# Tuning a nanobody against anaerobic ribonucleoside-triphosphate reductase-activating protein

The target is bacterial anaerobic ribonucleoside-triphosphate reductase-activating protein.

Target sequence: MHYIGLSTCDTANGPGVRVSLFCSGCTLHCKGCFNPESWDFEAGKPFTDETLATLVKELEEPYVEGLSLLGGDPLEPRNESEVLRIVKTVREKFGSSKSIWLWTGRKHEKVADSPVLEYVDVLVDGPFIEHLKVKEKGVWYGSSNQRVIRLADVRKDAPCGE

Starting nanobody, numbered sequentially along the chain: EVQLVESGGGLVQPGGSLRLSCAASGFTSDFKIAAWFRQAPGKEREGVSGILLTIGRTYYADSVKGRFTISSDNAKNTVYLQMNSLRPEDTAVYYCARAYWFGHGSSGEGAMDYWGKGTLVTVSS

Computed backbone of the complex, before any changes:
Amino acid sequence: MHYIGLSTCDTANGPGVRVSLFCSGCTLHCKGCFNPESWDFEAGKPFTDETLATLVKELEEPYVEGLSLLGGDPLEPRNESEVLRIVKTVREKFGSSKSIWLWTGRKHEKVADSPVLEYVDVLVDGPFIEHLKVKEKGVWYGSSNQRVIRLADVRKDAPCGE
Amino acid sequence: EVQLVESGGGLVQPGGSLRLSCAASGFTSDFKIAAWFRQAPGKEREGVSGILLTIGRTYYADSVKGRFTISSDNAKNTVYLQMNSLRPEDTAVYYCARAYWFGHGSSGEGAMDYWGKGTLVTVSS
Repeated sequence: MHYIGLSTCDTANGPGVRVSLFCSGCTLHCKGCFNPESWDFEAGKPFTDETLATLVKELEEPYVEGLSLLGGDPLEPRNESEVLRIVKTVREKFGSSKSIWLWTGRKHEKVADSPVLEYVDVLVDGPFIEHLKVKEKGVWYGSSNQRVIRLADVRKDAPCGE
Repeated sequence: EVQLVESGGGLVQPGGSLRLSCAASGFTSDFKIAAWFRQAPGKEREGVSGILLTIGRTYYADSVKGRFTISSDNAKNTVYLQMNSLRPEDTAVYYCARAYWFGHGSSGEGAMDYWGKGTLVTVSS
């Protein structure tokens, strides 16, 4: 697996301060003004054991609320085995003290059996659809067809559909 | 109110260089994407270059790779396009754009939230 970036103090992609991993690669046919090769599975740097060690170390900081997985699509079949290793490692080390958020262009119904989702607290699913684009601030999606799905009950009293 | 102001356009000879600037003001949330588009006379507007502001990842159209460089100065809320080895076919109105959303499909013209008014670049001998 490759990644196009790792942010260790991200406030833009999920609640609180997060460590955000921007995975490379997407097979969904997005029409962009930019070269599609930017979503290449080989774009950026290879994800290594050193990269994982850095990600874990940055998550140890008390001000970091959790891990965000986004970029291309973390649930691409070519990414899935390494993403599974990452979320397992994070869950094993931190339990529920660090949340795991994941963005995918796929609908939850199409990826419901992914083993990655057993370790994810919040899934933001669905493709961006231009004519459904929202200008609403404070939401974690770009178009109204996308959903914020709480996959694990981190708190029994957490409201549905926050 | 959000405003994007381009500057640095003008007349240049083939093989010359220009640096475009795009200053952003009046925003209340951080943008995730900044991009440059261009529209030549009689043609559709096309993407030139973009930057994912969160991590500094850059993108280029094939027609400008190796000649153009996008960069950002987050302290000044300004994005630049350095254009080198300019050709007559680079003649266009250049627009900057910004978006609040990064995700699947977010690099398209339709994903942009705000646009500048454009700056003219003319490349001729």

All structures here, and all judgments of whether a substitution helps, harms or preserves binding, are computed rather than measured.

## Mutant 1

In the computational model, does Arg57→Trp/His104→Pro tighten or loosen the complex?

Prediction: It tightens the complex greatly. In the binder's CDR2 loop, Arg57 rests against target Ile4. The broad Trp ring keeps that contact, reaches target Ala43 and Gly44, and hydrogen-bonds to Ser38. In CDR3, His104 touches target Cys26, Leu28, Cys30 and Gly105, while Pro keeps only Cys26. Binder Ser29 also gains target Lys137, and binder Lys32 a hydrogen bond to Asn13. Wider packing and a stiffer loop may both contribute. This mutant becomes the template, the best design so far, on which new substitutions are made.

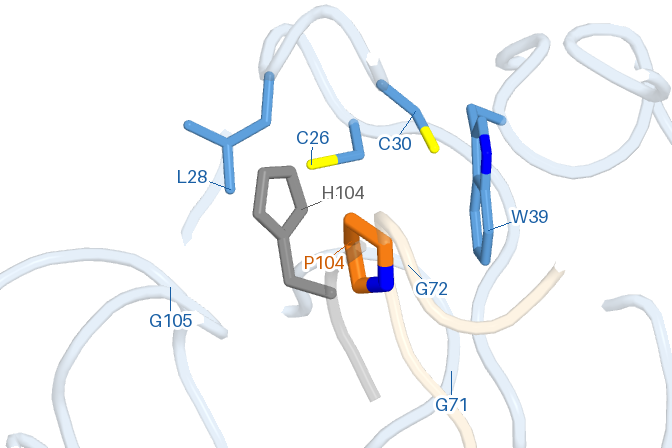
His104→Pro, with the old side chain gray, the new one orange, and target residues including Cys26, Leu28 and Cys30 blue. The close-ups each come from a single predicted structure, whose polar contacts are dashed; the text goes by what most predictions agree on, which may be fewer bonds.

## Mutant 2

Weaker or stronger in the model: the binder with Thr54→Ile/Trp101→Phe/Pro104→Thr?

Prediction: Neither. In CDR2, Ile54 keeps target Phe22 and adds Ser7 and Asp10. In CDR3, the smaller Phe101 loses target Trp103 but retains Phe128, Tyr141 and Gly142. Binder Thr104 trades target Cys26 for Leu28, Cys30 and a backbone hydrogen bond with Phe128. Gains and losses appear to cancel, and the template stays.

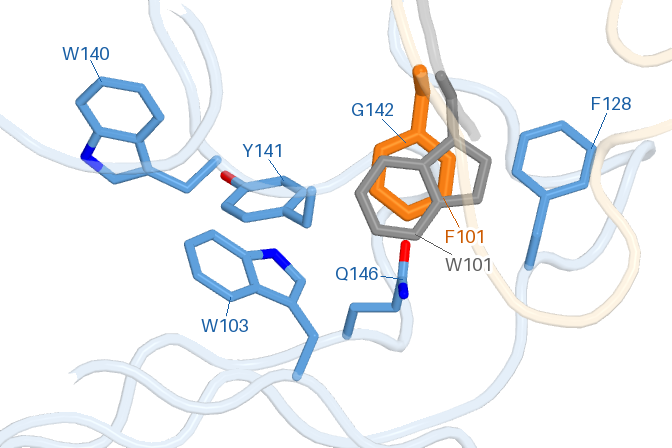
Trp101→Phe among target Trp103, Phe128 and Tyr141.

## Mutant 3

Does Thr54→Met/Asp113→Ala reduce the binder's predicted affinity?

Prediction: Yes, affinity seems to fall sharply. In the template, Thr54 touches target Phe22, and CDR3's Asp113 forms a salt bridge with target Lys133. Ala cannot pair with that charge, and long, flexible Met may fit less well than a β-branched residue. The mutant cannot be placed reliably on the target, so both explanations are tentative.

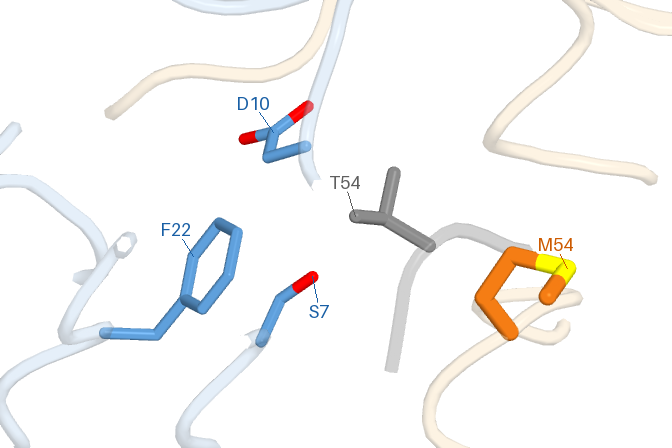
Thr54→Met beside target Ser7, Asp10 and Phe22.

## Mutant 4

Does Ser107→His/Asp113→Trp tighten or loosen the modelled complex?

Prediction: It loosens the complex. CDR3's Ser107 only grazes target Cys33, Phe34 and Asn35, whereas His lies against Trp39. Trp113 replaces the salt bridge with packing along target Lys133, Val134 and Lys135. However, CDR1 loses its contacts with target Lys137 and its hydrogen bond to Ala12, which may outweigh the gains in this template.

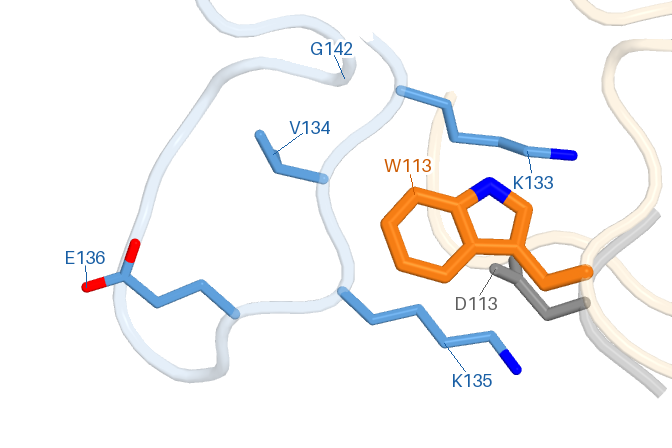
Asp113→Trp beside target Lys133, Val134 and Lys135.

## Mutant 5

Is the binder with Trp101→Asn/Ser107→Gln expected to be weaker or stronger?

Prediction: Much weaker, with no dependable bound structure. The template's Trp101 sits among target Trp103, Phe128, Tyr141 and Gly142, a largely aromatic patch that small, polar Asn would cover poorly. Ser107 makes little contact, so position 101 is the likelier cause, though it is not tested alone.

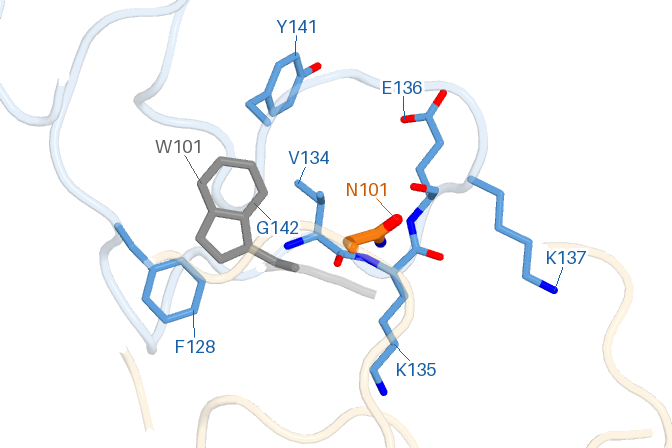
Trp101→Asn overlaid on the template pose, near target Phe128, Tyr141 and Gly142.

## Mutant 6

Does Leu52→Asp/Tyr59→Arg/Tyr100→Arg reduce computed affinity?

Prediction: Yes, it seems to drop steeply, and no clear binding arrangement emerges. In the template, CDR2's Leu52 meets target Phe22, Tyr59 meets target Phe34 and Asn35, and CDR3's Tyr100 meets target Lys137. The substitutions would put charges against nonpolar rings and an Arg beside a like-charged Lys. Any of these could be costly.

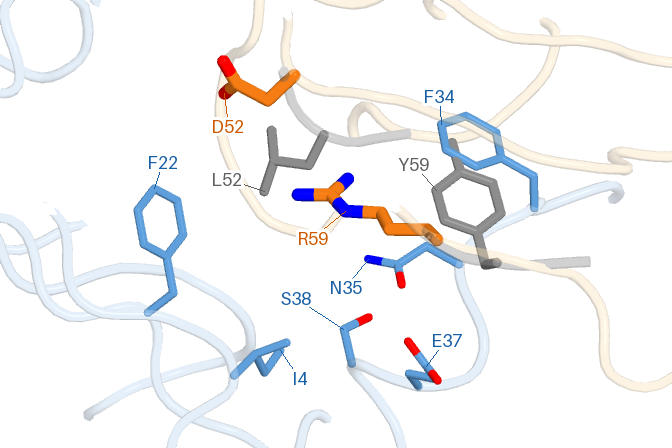
Leu52→Asp/Tyr59→Arg with target Phe22, Phe34 and Asn35.

## Mutant 7

In the model, does Thr54→Ala/Ile55→Leu tighten or loosen the complex?

Prediction: It loosens the complex greatly, leaving the binder's position uncertain. Both template residues touch target Phe22, and Ile55 also covers target Ile4 and Gly5. Ala removes bulk and Leu moves a branch point, suggesting that this strand surface needs a particular shape as well as hydrophobicity.

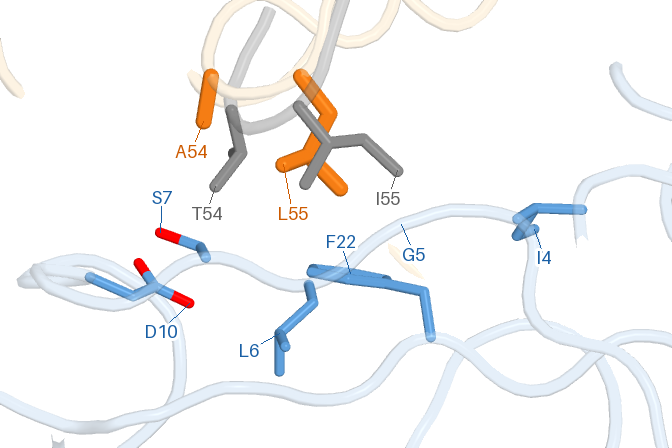
Thr54→Ala/Ile55→Leu against target Ile4, Gly5 and Phe22.

## Mutant 8

Weaker or stronger by computation: the binder with Ser29→Lys/Pro104→Arg?

Prediction: Far weaker. In the template, CDR1's Ser29 touches target Lys137, and Pro104 touches target Cys26. Lys could bring charge repulsion, while Arg could crowd its site and relax the loop. Without a trustworthy structure of the mutant complex, these remain guesses.

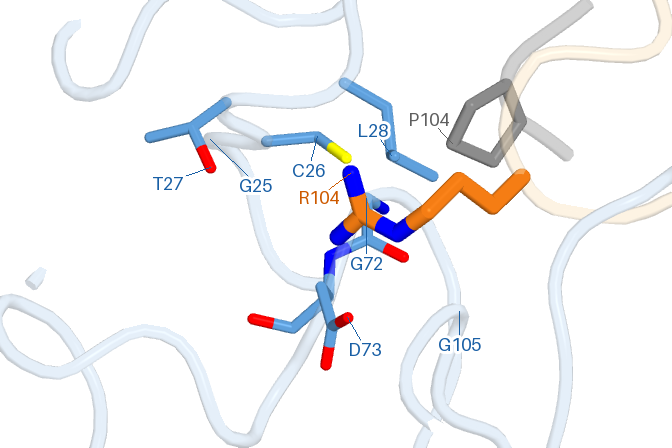
Pro104→Arg overlaid on the template pose, near target Cys26, Leu28 and Asp73.

## Mutant 9

Does Lys32→Tyr/Asp113→Trp lower the expected affinity?

Prediction: Yes, apparently by a wide margin, and the model finds no convincing placement. CDR1's Lys32 hydrogen-bonds to target Asn13 and the Ala12 backbone in the template. A rigid Tyr probably cannot reproduce those bonds, and Trp113 also gives up the salt bridge to target Lys133.

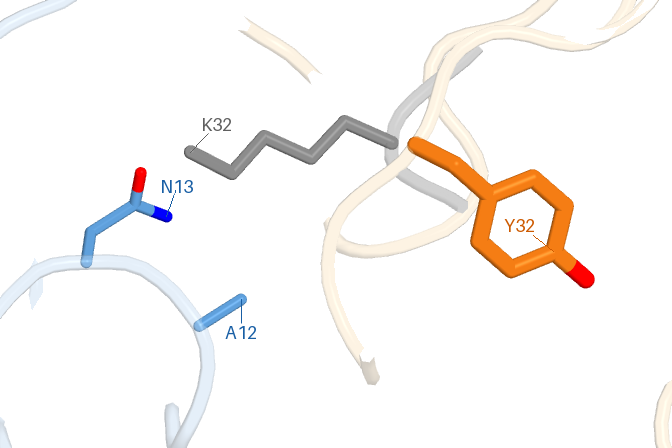
Lys32→Tyr overlaid on the template pose, beside target Ala12 and Asn13.

## Mutant 10

Does Pro104→Gln/Gly105→Leu tighten or loosen the computed complex?

Prediction: It loosens the complex severely. Binder Gly105 makes only glancing contacts, while Leu gains packing and a backbone hydrogen bond with target Gly71. But Gln104 leaves target Cys26 without finding a firm partner, and CDR1 loses target Lys137 and the hydrogen bond to Ala12. The Pro-Gly pair may support a turn that seats the rest of the binder.

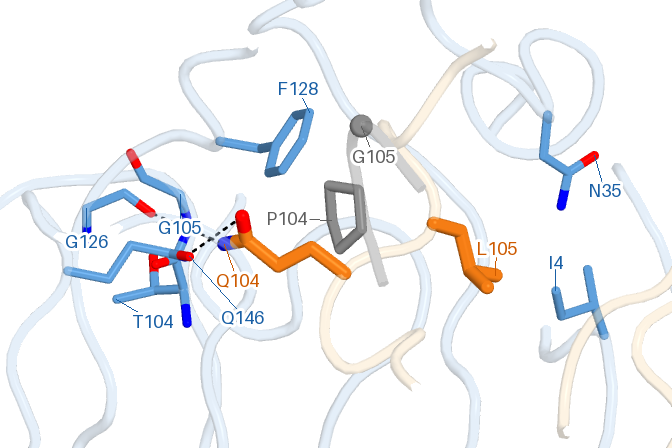
Pro104→Gln/Gly105→Leu, with the template overlaid on the mutant pose, near target Gly126, Phe128 and Gln146.

## Mutant 11

Weaker or stronger in the model: the binder with Tyr100→Gly/Pro104→Leu?

Prediction: Weaker. Leu104 keeps target Cys26 and adds Gly72, but Gly100 has no side chain to lay against target Lys137. Binder Thr28 and Ser29 lose that lysine too, suggesting that the Tyr ring helps organize this edge of the interface. Losing Pro's rigidity may also matter.

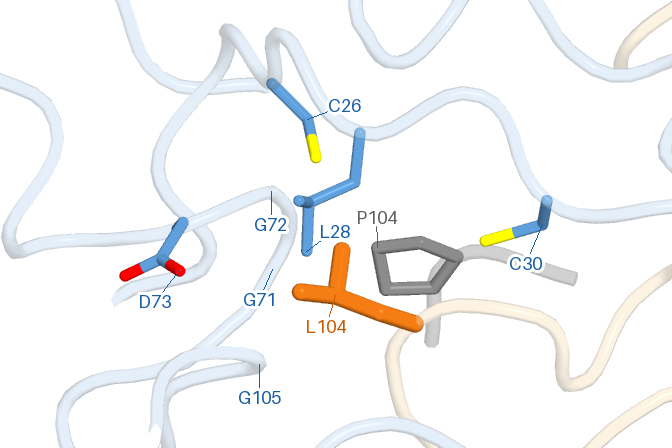
Pro104→Leu near target Cys26, Gly71 and Gly72.

## Mutant 12

Does Leu52→Tyr/Phe102→Val/Ser106→Met reduce predicted affinity?

Prediction: Yes, affinity seems to decrease. Tyr52 keeps target Phe22 and adds Ile4 and Asn35. In CDR3, Met106 reaches target Phe128 where Ser had no steady partner, while Val102 largely gives up Phe's packing against target Phe22, Trp39 and Gly71. These mixed contact changes do not identify the cause.

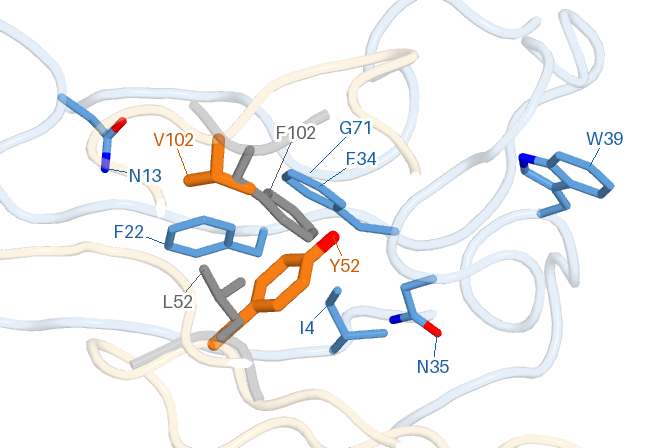
Leu52→Tyr/Phe102→Val with target Ile4, Phe22, Asn35 and Trp39.

## Mutant 13

Does Lys32→Ser/Asp113→Pro tighten or loosen the modelled complex?

Prediction: It loosens the complex. Short Ser32 merely brushes target Ala12 and Asn13, where Lys made hydrogen bonds. Pro113 touches target Lys135 but forfeits the Lys133 salt bridge, and binder Trp101 loses target Phe128. The new packing probably fails to repay these losses.

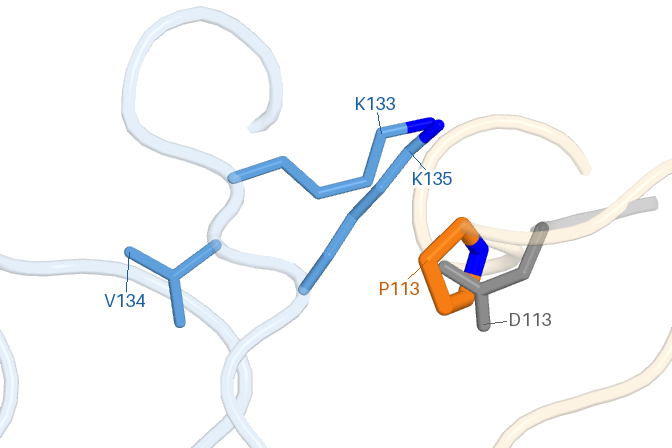
Asp113→Pro beside target Lys133, Val134 and Lys135.

## Mutant 14

Is the binder with Ile33→Val/Thr54→Val/Ser107→His expected to be weaker or stronger?

Prediction: Stronger. Val54 preserves Thr's branched shape, keeping target Phe22 and adding Asp10, although binder Leu52 loses Phe22. His107 reaches farther than Ser, touching target Cys33 and hydrogen-bonding to Ser38. CDR1 position 33 has no steady target contact before or after, so any effect there is probably indirect. All three substitutions pass into the new template, their separate contributions unknown.

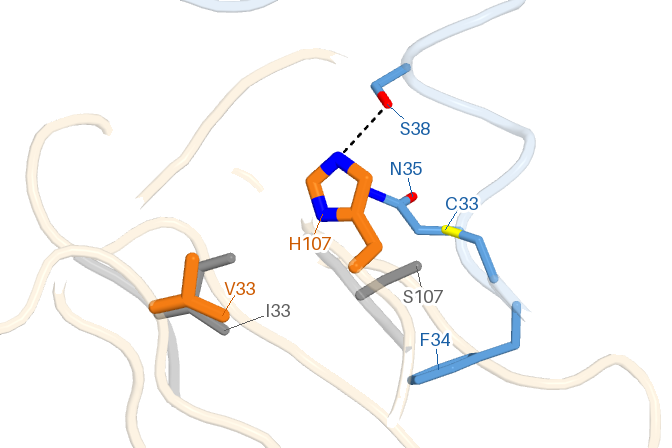
Ile33→Val/Ser107→His with target Cys33, Phe34, Asn35 and Ser38.

## Mutant 15

Does Phe102→Ser/Asp113→Trp reduce computed affinity?

Prediction: No, affinity seems to increase. Ser102 surrenders Phe's packing against target Phe22 and Gly71. Trp113 loses Asp's salt bridge and its contacts with target Lys135, but spreads over Phe128, Lys133 and Gly142 and hydrogen-bonds to the Val134 backbone. Binder Pro104 gains target Trp39 and Gly72, and binder Ser106 bonds to Glu130.

Trp113 also appears in the unsuccessful mutants 4 and 9, so its value seems to depend on context. Perhaps a smaller residue 102 lets CDR3 settle differently. Both substitutions join the template.

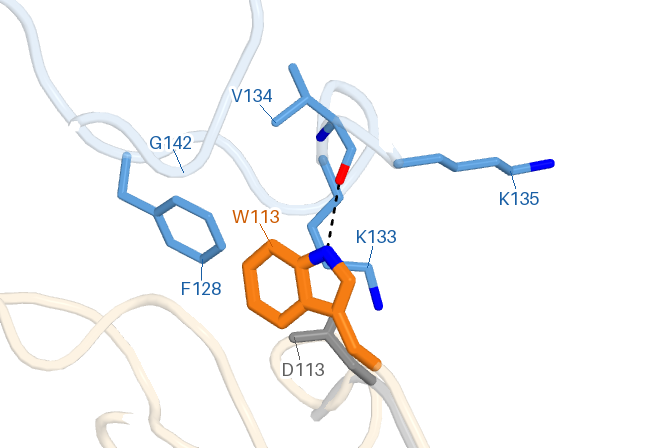
Asp113→Trp among target Phe128, Lys133, Val134 and Gly142.

## Mutant 16

In the model, does Tyr59→Gln/Trp101→Phe tighten or loosen the complex?

Prediction: It loosens the complex greatly, and no reliable structure results. Gln removes the ring lying against target Phe34 and Asn35, while Phe shrinks the one beside target Trp103, Phe128 and Tyr141. Mutant 2 tolerates Phe101, which points toward position 59, although the template and accompanying substitutions differ.

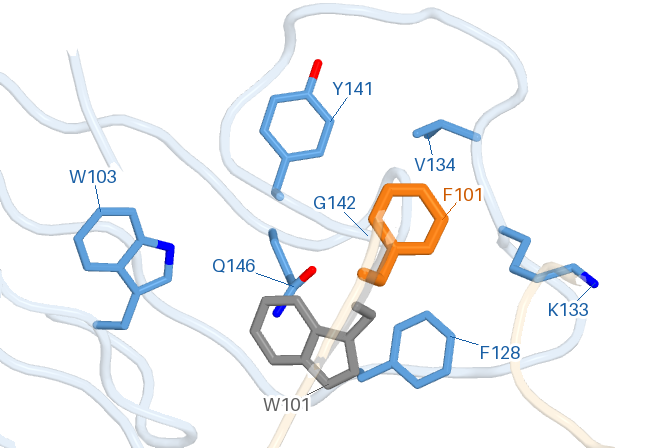
Trp101→Phe overlaid on the template pose, among target Trp103, Phe128 and Tyr141.

## Mutant 17

Weaker or stronger by computation: the binder with Gly103→Asn/Pro104→Tyr/Tyr114→Ala?

Prediction: Much weaker. Binder Asn103, like Gly, only skims target Trp39 and Gly71, and Ala114 loses a faint contact with target Lys137. Tyr104 exchanges target Cys26, Trp39 and Gly72 for target Trp103, Thr104, Gly105 and Pro127. The binder shifts, with Trp57 losing target Ala43 and Trp113 losing Phe128. A bulkier, reshaped CDR3 turn plausibly displaces it, and the template stays.

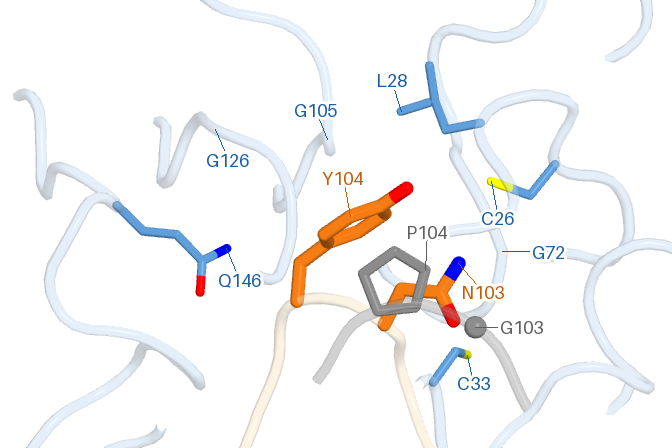
Gly103→Asn/Pro104→Tyr, with the template overlaid on the mutant pose, near target Cys26, Gly72 and Gly105.

## What the target wants

The best design is mutant 15, predicted to bind far better than the starting nanobody and modelled with a confident interface. It carries Ile33→Val/Thr54→Val/Arg57→Trp/Phe102→Ser/His104→Pro/Ser107→His/Asp113→Trp.

Final sequence: EVQLVESGGGLVQPGGSLRLSCAASGFTSDFKVAAWFRQAPGKEREGVSGILLVIGWTYYADSVKGRFTISSDNAKNTVYLQMNSLRPEDTAVYYCARAYWSGPGSHGEGAMWYWGKGTLVTVSS

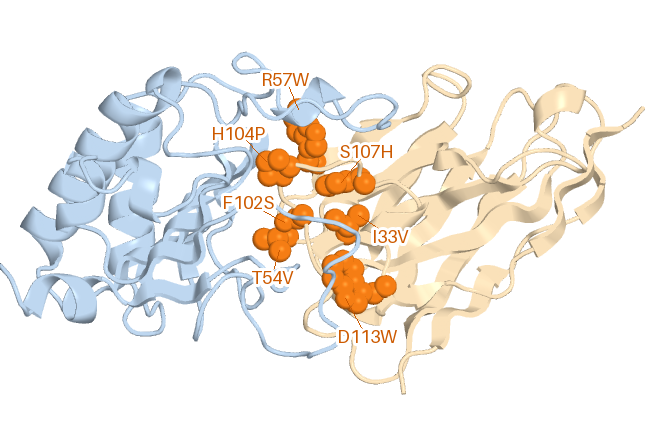
The whole final complex, with the target pale blue, the binder pale orange, and side chains that differ from the start as orange spheres.

Every mutant combines substitutions, so preferences at single positions are inferences. In CDR2, the predictions favor β-branched residues at 54 and 55 against target Phe22, Trp57 across target Ile4, Ser38, Ala43 and Gly44, and Tyr59 against target Phe34 and Asn35.

In CDR3, they favor a large aromatic at 101 for the patch around target Phe128, and compact Pro104 between glycines near target Cys26. Alongside Val33, Val54 and Ser102, they also favor His107 by target Asn35 and Trp39, and Trp113 by target Lys133. Around the edge, the best design keeps Lys32 at target Ala12, CDR1 contact with target Lys137, and a salt bridge from framework Lys65 to target Glu37.

The predictions argue against charges facing target Phe22 or Phe34, removing the rings at binder positions 59, 100 or 101, replacing Lys32, and placing bulky side chains in the turn at 103–105.